The target was a bacterial acyl-CoA-binding protein, with this sequence: MNELDSQFHQAADEARQLRQRPDNDTLLSLYALYKQALEGDVHDCQPTSFFDFIGTAKQEAWGRLKGMPQGEAMQRYVELVRQLLV

Its site combined a largely helical surface, bearing tyrosines, leucines and scattered charges, with a loop rich in phenylalanine. The starting design was a 92-residue helical minibinder: SDEDKGEDAGIDKMLGIGQQREAQRVAKELEEVLRKTGDRKLLRYYKKVLKKMEKVNNDKKLSPGQKHSKNAAIAKKFIKEAPKMIKKIKAQ

A model of the two together, with the target as the first chain:
């Protein structure tokens, strides 16, 4: 079914248009669910610099979703974006 | 698809990629000064900064967002403090 896929891509467009800045954990959840939906479990994207604290946070947030199916990640991403648009 | 590059760049901006890049630039300059001078006070300072960030990263009670917030604060102080130390050493 490509309807979830269409909803996912629409949600990604809407996330780029957010006017209010969500908190850091919400931002990292958006990133992590998006990566999990597209690429599955976290892989070798290790931060290469000690001061790469954004990369470190991204890697941890994505890693906490390990084992989440792609379809579930898509659905949760859509739901999170929709909540942020209200 | 490549659409995630746009979202990733926006999230990076909100998480302070500019401040991160500045901290990295200052760290590179600091490391070069250490290599050239071997200044023990600067080395001790830098090791203390790195240890603070390591403690944050290893704290299992913190969420990823909390770790980011604490590390961003450490980086902000580093950007203010390290150049002053470097300037003093270069003036010797």
């Amino acid at each position: 079914m490509n309807e979830l896929d269409s909803q996912f891509h629409q949600a990604a467009d809407e996330a780029r248009q957010l006017r209010q800045r969500p908190d850091n954990d919400t931002l990292l959840s958006l990133y992590a669910l998006y990566k999990q939906a597209l690429e599955g479990d976290v892989h070798d994207c290790q931060p290469t610099s000690f001061f790469d604290f954004i990369g470190t946070a991204k890697q941890e947030a994505w890693g906490r979703l390990k084992g989440m199916p792609q379809g579930e990640a898509m659905q949760r991403y859509v739901e999170l974006v929709r909540q942020l648009l209200v | 698809s490549d659409e995630d590059k746009g979202e990733d760049a926006g999230i990076d901006k909100m998480l302070g990629i500019g401040q991160q890049r500045e901290a990295q630039r200052v760290a590179k300059e600091l490391e070069e000064v250490l290599r050239k001078t071997g200044d023990r006070k600067l080395l001790r300072y830098y090791k203390k900064v790195l240890k603070k960030m390591e403690k944050v990263n290893n704290d299992k009670k913190l969420s990823p967002g909390q770790k980011h917030s604490k590390n961003a604060a450490i980086a902000k102080k580093f950007i203010k403090e390290a150049p002053k130390m470097i300037k003093k050493i270069k003036a010797q």

The binder's first helix ran past target Tyr34, Tyr31 and Leu27. Its second, third and fourth helices gathered around target Phe50, Phe51, Phe53 and Ile54, and the fourth also reached target Asn24, Asp25 and Glu60. All structures and binding effects described here came from computation, not measurement. Each variant was built on the best design so far, called the parent, and substitutions always refer to the binder.

The first variant was p.Gln20Thr + p.Ala72Gly. Binder Gln20 had hydrogen-bonded to target Asp52 and the backbone of target Phe53 and Ile54, while binder Ala72 lay against that phenylalanine. Affinity was estimated to be lower than the parent's. Threonine kept only the Phe53 contact and glycine scarcely reached the ring, so lost hydrogen bonds, lost packing or both probably mattered.

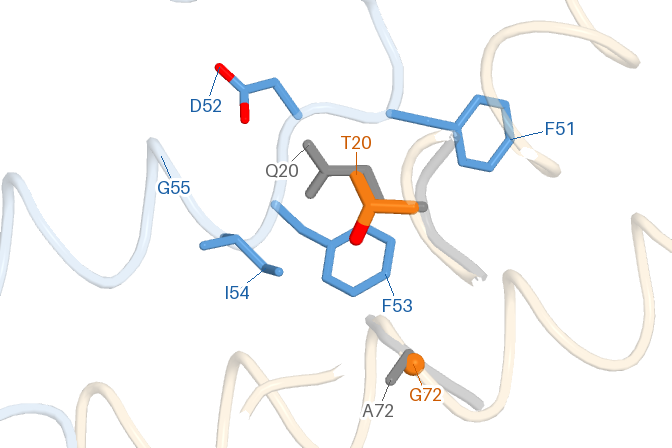
The p.Gln20Thr + p.Ala72Gly substitutions near target Asp52, Phe53 and Ile54, with old side chains gray, new ones orange and target residues blue. Throughout, dashed lines are the polar contacts of just the one model drawn; the text goes by what most predictions agree on, which may be fewer bonds.

In p.Glu7Asp + p.Leu15Asn, the glutamate had touched target Tyr34 and hydrogen-bonded to Tyr77, and the leucine had nestled among target Asn24, Leu27, Leu28 and Ile54. The modelled complex showed severely impaired binding. Aspartate made no lasting contact, and asparagine met only target Arg21. Plausibly, one was too short and the other too polar for a mostly hydrophobic patch.

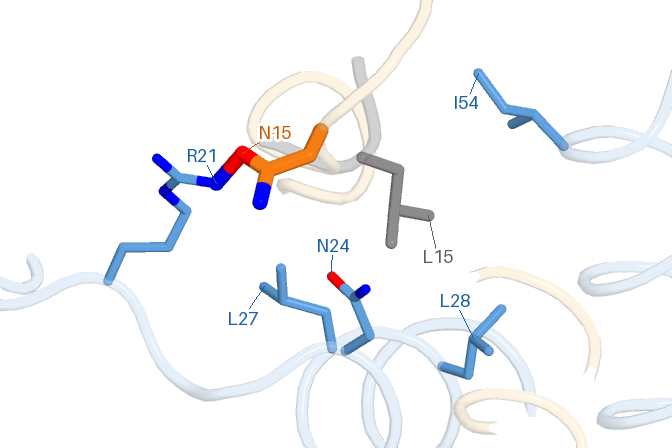
The p.Leu15Asn substitution with target Arg21, Asn24, Leu27, Leu28 and Ile54.

The p.Gln20Tyr + p.His68Trp variant enlarged two residues that had bordered target Phe53 and Ile54. In silico, affinity declined relative to the parent. Tryptophan additionally reached target Asn24, Leu27 and Leu28, but tyrosine made none of glutamine's hydrogen bonds. The extra packing apparently could not compensate; covering backbone polar groups without a partner is generally costly.

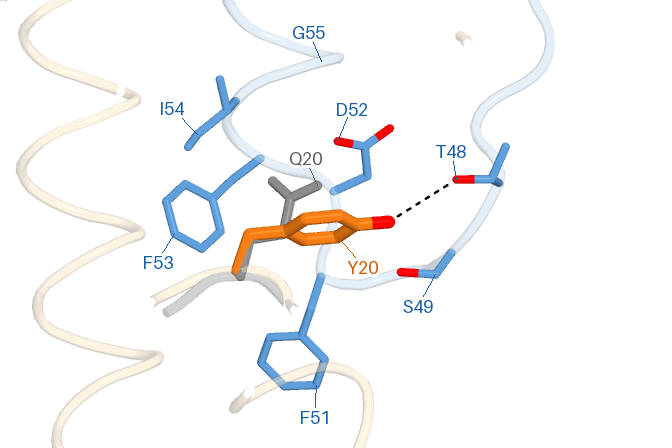
The p.Gln20Tyr substitution beside target Phe51, Asp52, Phe53 and Ile54.

Next came p.Asp4Leu + p.Pro64Leu. The aspartate had contacted target Tyr34, and the proline target Glu60, Ala61 and Arg64. This binder was expected to bind about as avidly as the parent, which was retained. Binder Leu4 found no stable partner, whereas Leu64 took over proline's contacts, suggesting that the ring itself was dispensable.

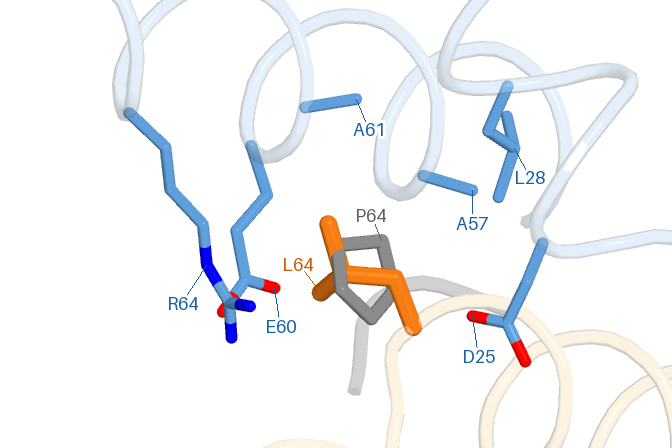
The p.Pro64Leu substitution facing target Glu60, Ala61 and Arg64.

In p.Ile17Asp + p.Leu50Ile, the original residues had rested on target Ile54 and Phe50, respectively. Estimated affinity was close to the parent's, and the pair was not kept. Aspartate only grazed its neighbour, while isoleucine preserved the Phe50 contact, as a similar hydrophobe might. Packing at binder position 17 therefore seemed of limited importance.

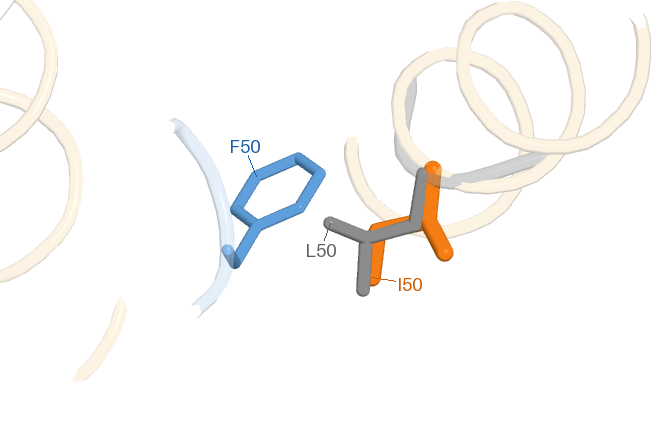
The p.Leu50Ile substitution next to target Phe50.

The p.Asp12Leu + p.Val49Trp variant replaced an aspartate salt-bridged to target Lys58 and a valine at the fringe of target Phe51. Predicted binding was impaired. Neither new side chain made substantial contact, and binder Asp8 also lost its bridge to that lysine. Charge pairing had seemingly been given up for little packing in return.

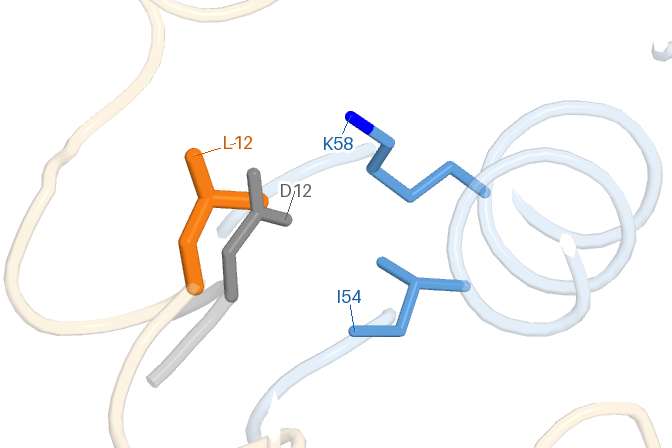
The p.Asp12Leu substitution near target Ile54 and Lys58.

With p.Glu7His + p.Gln24Leu, the changes fell on the glutamate beside target Tyr34 and Tyr77 and a glutamine lying against target Phe51. In silico, affinity improved, and this variant became the parent. Histidine kept the hydrogen bond to Tyr77 while packing against both tyrosines. Leucine stayed on Phe51, now joined by binder Tyr46 and Val49. A polar ring and a hydrophobe each plausibly suited their aromatic neighbours, but their contributions could not be separated.

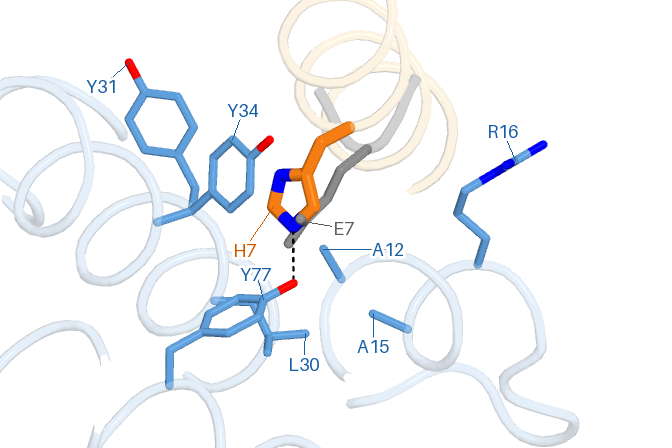
The p.Glu7His substitution among target Ala12, Tyr31, Tyr34 and Tyr77.

In p.Glu3Gly + p.Gln66Phe, the glutamate had only skimmed target His9, Ala12 and Tyr34 in the new parent, as had the glutamine target Asp25. The variant was expected to bind as avidly as the parent and was set aside. Both replacements remained marginal to the interface, which probably explained the indifference.

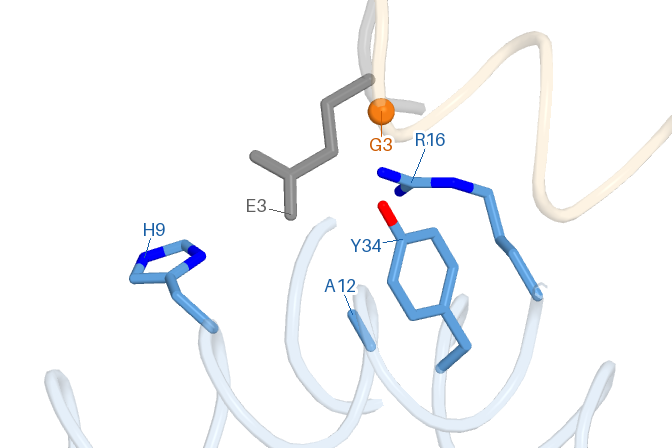
The p.Glu3Gly substitution with target His9, Ala12, Arg16 and Tyr34.

The p.Lys13Arg + p.Leu15Phe variant altered a lysine without a regular partner and the leucine seated by target Leu27, Leu28 and Ile54. Affinity was estimated to be below the parent's. Arginine remained unengaged and phenylalanine kept leucine's neighbours, but binder Met14 left target Arg21, and binder His68 lost a hydrogen bond to target Asn24. The bulkier ring may have disturbed the surrounding fit.

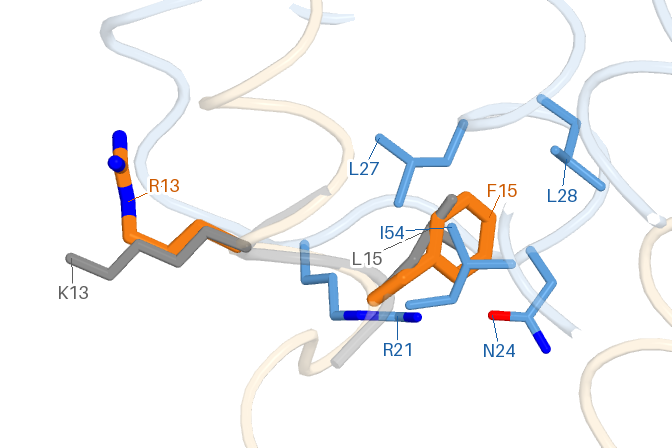
The p.Lys13Arg + p.Leu15Phe substitutions with target Asn24, Leu27, Leu28 and Ile54.

For p.Glu3Ala + p.Ile17Val, the glutamate had been loosely placed near target Tyr34, and the isoleucine had leaned on target Ile54. The modelled complex showed essentially unchanged binding, so the parent stayed. Both smaller residues merely brushed the target, again suggesting that these positions contributed little in this parent.

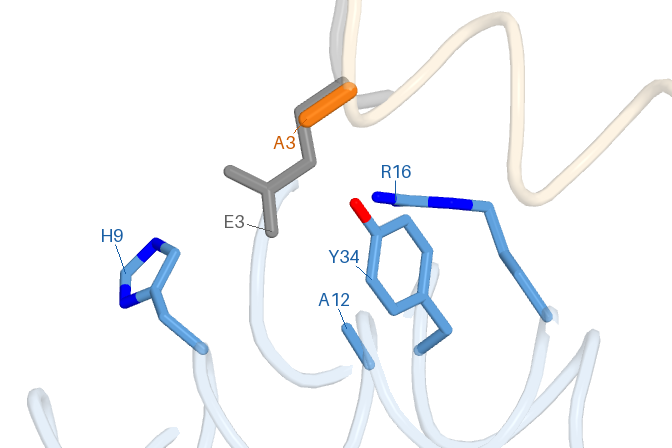
The p.Glu3Ala substitution near target His9, Ala12, Arg16 and Tyr34.

In p.Asp4Val + p.Gly10Met, the aspartate had packed against and hydrogen-bonded to target Tyr34, while the glycine had no consistent contact. Computed affinity improved over the parent, and both substitutions were carried forward. Valine stayed on the tyrosine, methionine reached target Ala15 and Arg16, and binder Glu3 settled against target His9 and Ala12 with a hydrogen bond to Tyr34. Added nonpolar contact and a better-seated first helix were likely reasons, though neither substitution was tested alone.

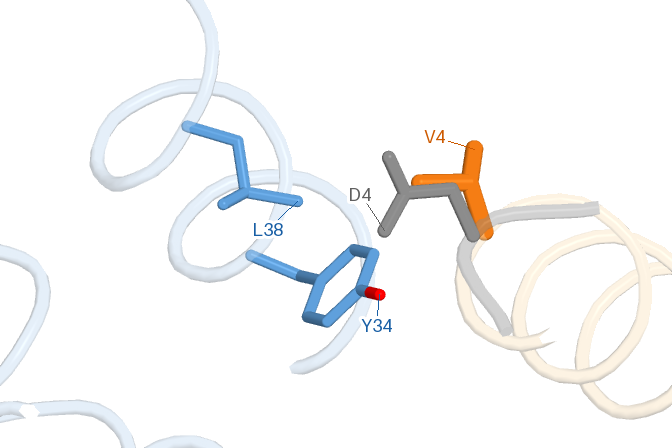
The p.Asp4Val substitution beside target Tyr34 and Leu38.

The p.His7Arg + p.Ala23Val variant changed the histidine now lodged among target Ala12, Tyr34 and Tyr77, and an alanine on target Phe51. It was expected to bind less avidly than the parent. Valine kept alanine's contact. Arginine hydrogen-bonded to target Tyr34 but lost Tyr77 and approached target Arg16, so repulsion between positive charges may have contributed.

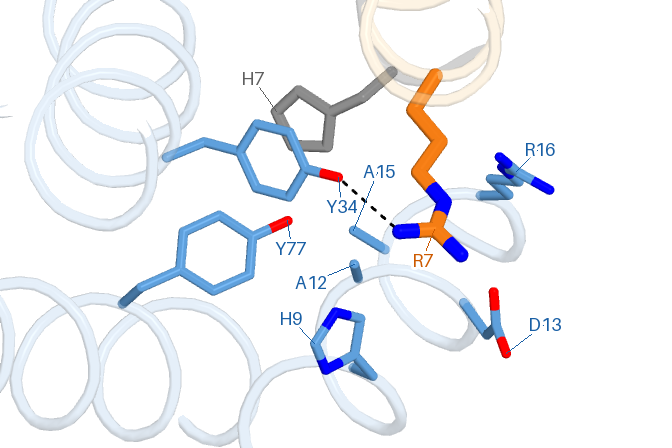
The p.His7Arg substitution among target Ala12, Arg16, Tyr34 and Tyr77.

In p.Glu3Phe + p.Glu54Ile, binder Glu3 had hydrogen-bonded to target His9 and Tyr34, and binder Glu54 had touched target Phe50. Estimated affinity was lower than the parent's. Both replacements kept the packing, but phenylalanine could not supply the hydrogen bonds. Position 3, tolerant earlier, may have come to matter once it engaged the target, although the isoleucine could also have been responsible.

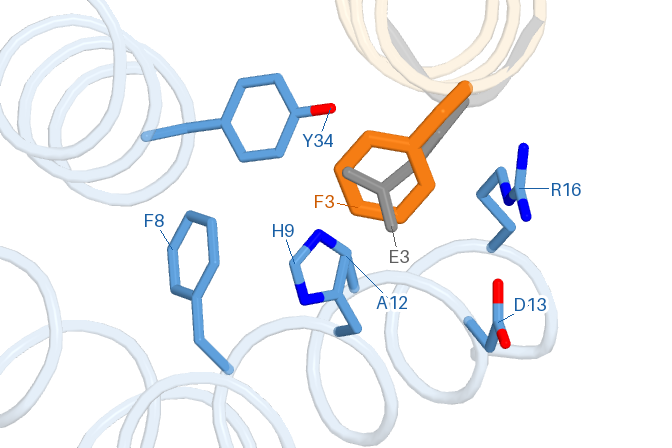
The p.Glu3Phe substitution facing target His9, Ala12 and Tyr34.

Then p.Leu50Tyr + p.Leu62Ser replaced one leucine lying on target Phe50 and Phe51 and another linked to target Arg64 by a backbone hydrogen bond. Predicted binding was about unchanged, and the parent stood. Tyrosine held only Phe50, and serine hardly met the arginine. New contacts from binder Tyr46 and Ala75 to the phenylalanines perhaps offset the losses.

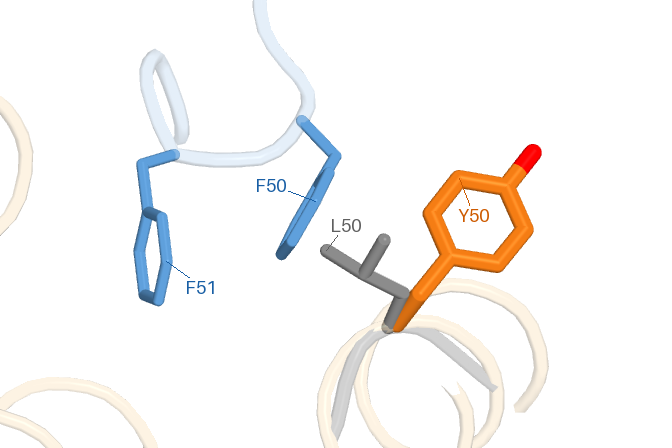
The p.Leu50Tyr substitution next to target Phe50 and Phe51.

The p.Leu15Asn + p.Ala27Pro variant involved the leucine on the target's Leu27, Leu28 and Ile54 patch and an alanine against target Phe51. In silico, affinity declined sharply relative to the parent. Asparagine retained only Ile54, and binder Glu3 and His7 slipped from target Ala12. Proline kept its contact but could have strained the second helix. A second large loss involving Asn15 strengthened the case for a hydrophobe there.

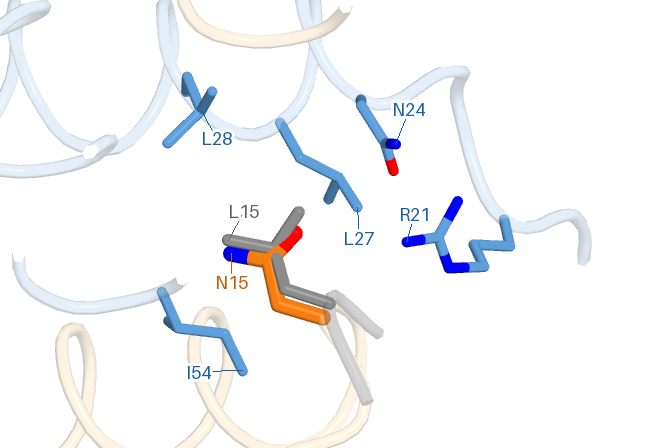
The p.Leu15Asn substitution near target Asn24, Leu27, Leu28 and Ile54.

In p.Met10Lys + p.Leu15Trp, that same leucine changed along with the methionine covering target Ala15 and Arg16. The modelled complex showed greatly impaired binding. Lysine hydrogen-bonded to the backbone of target Arg16 but lost Ala15, and tryptophan exchanged target Asn24 for Lys58. A positive charge beside arginine, an oversized ring, or both may have unseated the first helix.

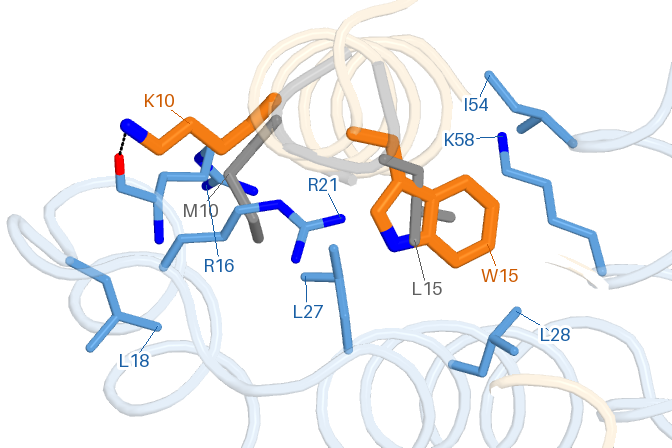
The p.Met10Lys + p.Leu15Trp substitutions with target Arg16, Leu27, Leu28, Ile54 and Lys58.

The p.Lys5Ala + p.Gln20Asn variant trimmed an unengaged lysine and the glutamine that hydrogen-bonded to target Asp52, Phe53 and Ile54. It was expected to bind about as avidly as the parent and was not adopted. Alanine remained unengaged, while asparagine, unlike threonine or tyrosine, preserved those bonds. The amide group thus appeared more important than the exact side-chain length.

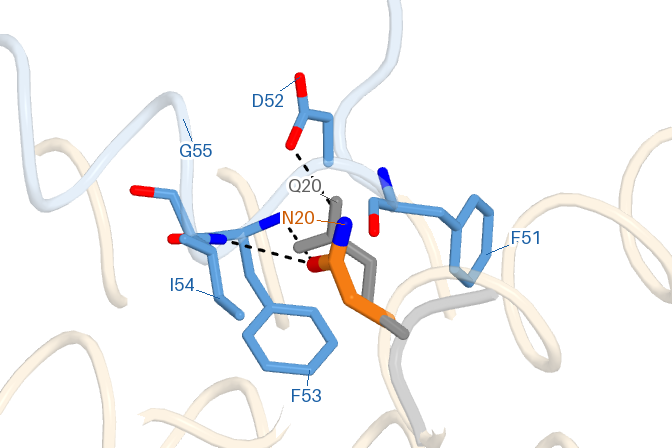
The p.Gln20Asn substitution beside target Asp52, Phe53 and Ile54.

With p.Glu3Ala + p.Leu15Phe, the residues replaced were the glutamate bonded to target His9 and Tyr34 and the leucine beside target Leu27 and Leu28. Affinity was estimated to be lower than the parent's. Alanine made only a backbone hydrogen bond to Tyr34. Phenylalanine again kept leucine's neighbours while binder Met14 left target Arg21, so crowding and lost polar contacts were both plausible causes.

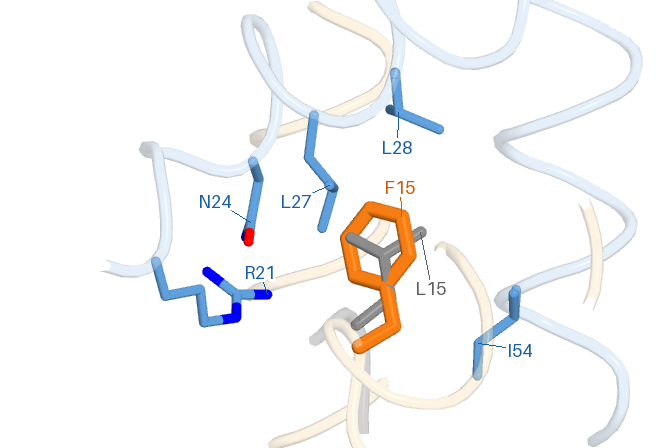
The p.Leu15Phe substitution among target Arg21, Leu27, Leu28 and Ile54.

In p.Leu62Lys + p.Pro64Val, the leucine had made a backbone hydrogen bond to target Arg64, and the proline had rested on target Glu60, Ala61 and Arg64. In silico, affinity was on par with the parent, which was retained. Lysine lost the bond, while valine kept proline's contacts and added target Leu28 and Ala57. Both positions again seemed tolerant.

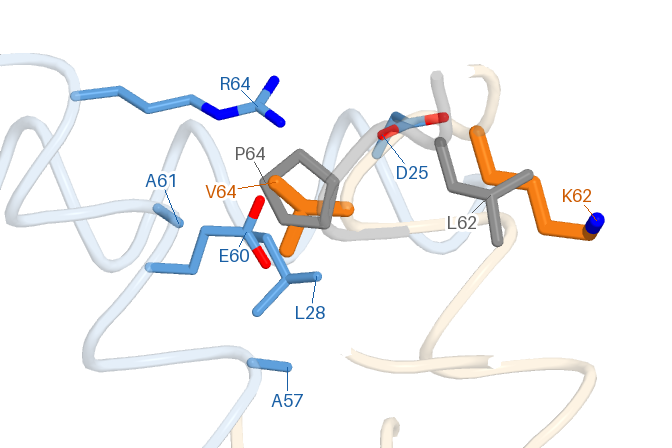
The p.Leu62Lys + p.Pro64Val substitutions with target Leu28, Ala57, Glu60, Ala61 and Arg64.

The best design overall was p.Asp4Val + p.Glu7His + p.Gly10Met + p.Gln24Leu, which had a confidently modelled interface and was predicted to bind far better than the starting design: SDEVKGHDAMIDKMLGIGQQREALRVAKELEEVLRKTGDRKLLRYYKKVLKKMEKVNNDKKLSPGQKHSKNAAIAKKFIKEAPKMIKKIKAQ

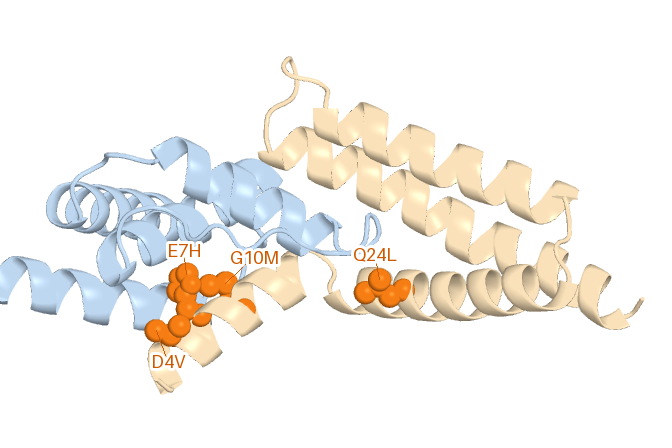
The whole final complex, with the target pale blue, the binder pale orange and side chains that differ from the start as orange spheres.

Taken together, the predictions favored a closely fitted first helix on the binder. Leucine at position 15 suited the target's Leu27, Leu28 and Ile54 patch, since every variant with a polar or aromatic replacement fared worse. Histidine at 7 suited target Tyr34 and Tyr77, supported by nonpolar valine at 4 and methionine at 10, a hydrogen-bonding glutamate at 3, and aspartate at 12 opposite target Lys58.

Around the target's phenylalanines, the predictions favored an amide at binder position 20 to satisfy the exposed backbone, surrounded by nonpolar residues such as binder Leu24, Leu50 and Ala72. Binder positions 17, 62 and 64 allowed more latitude, and 50 accepted isoleucine or tyrosine. The models argued against polarity or extra bulk at 15, aspartate at 7, positive charge at 7 or 10 near target Arg16, and trading established hydrogen bonds or salt bridges for hydrophobic bulk. Because substitutions always came in pairs, each single-position preference remained an inference.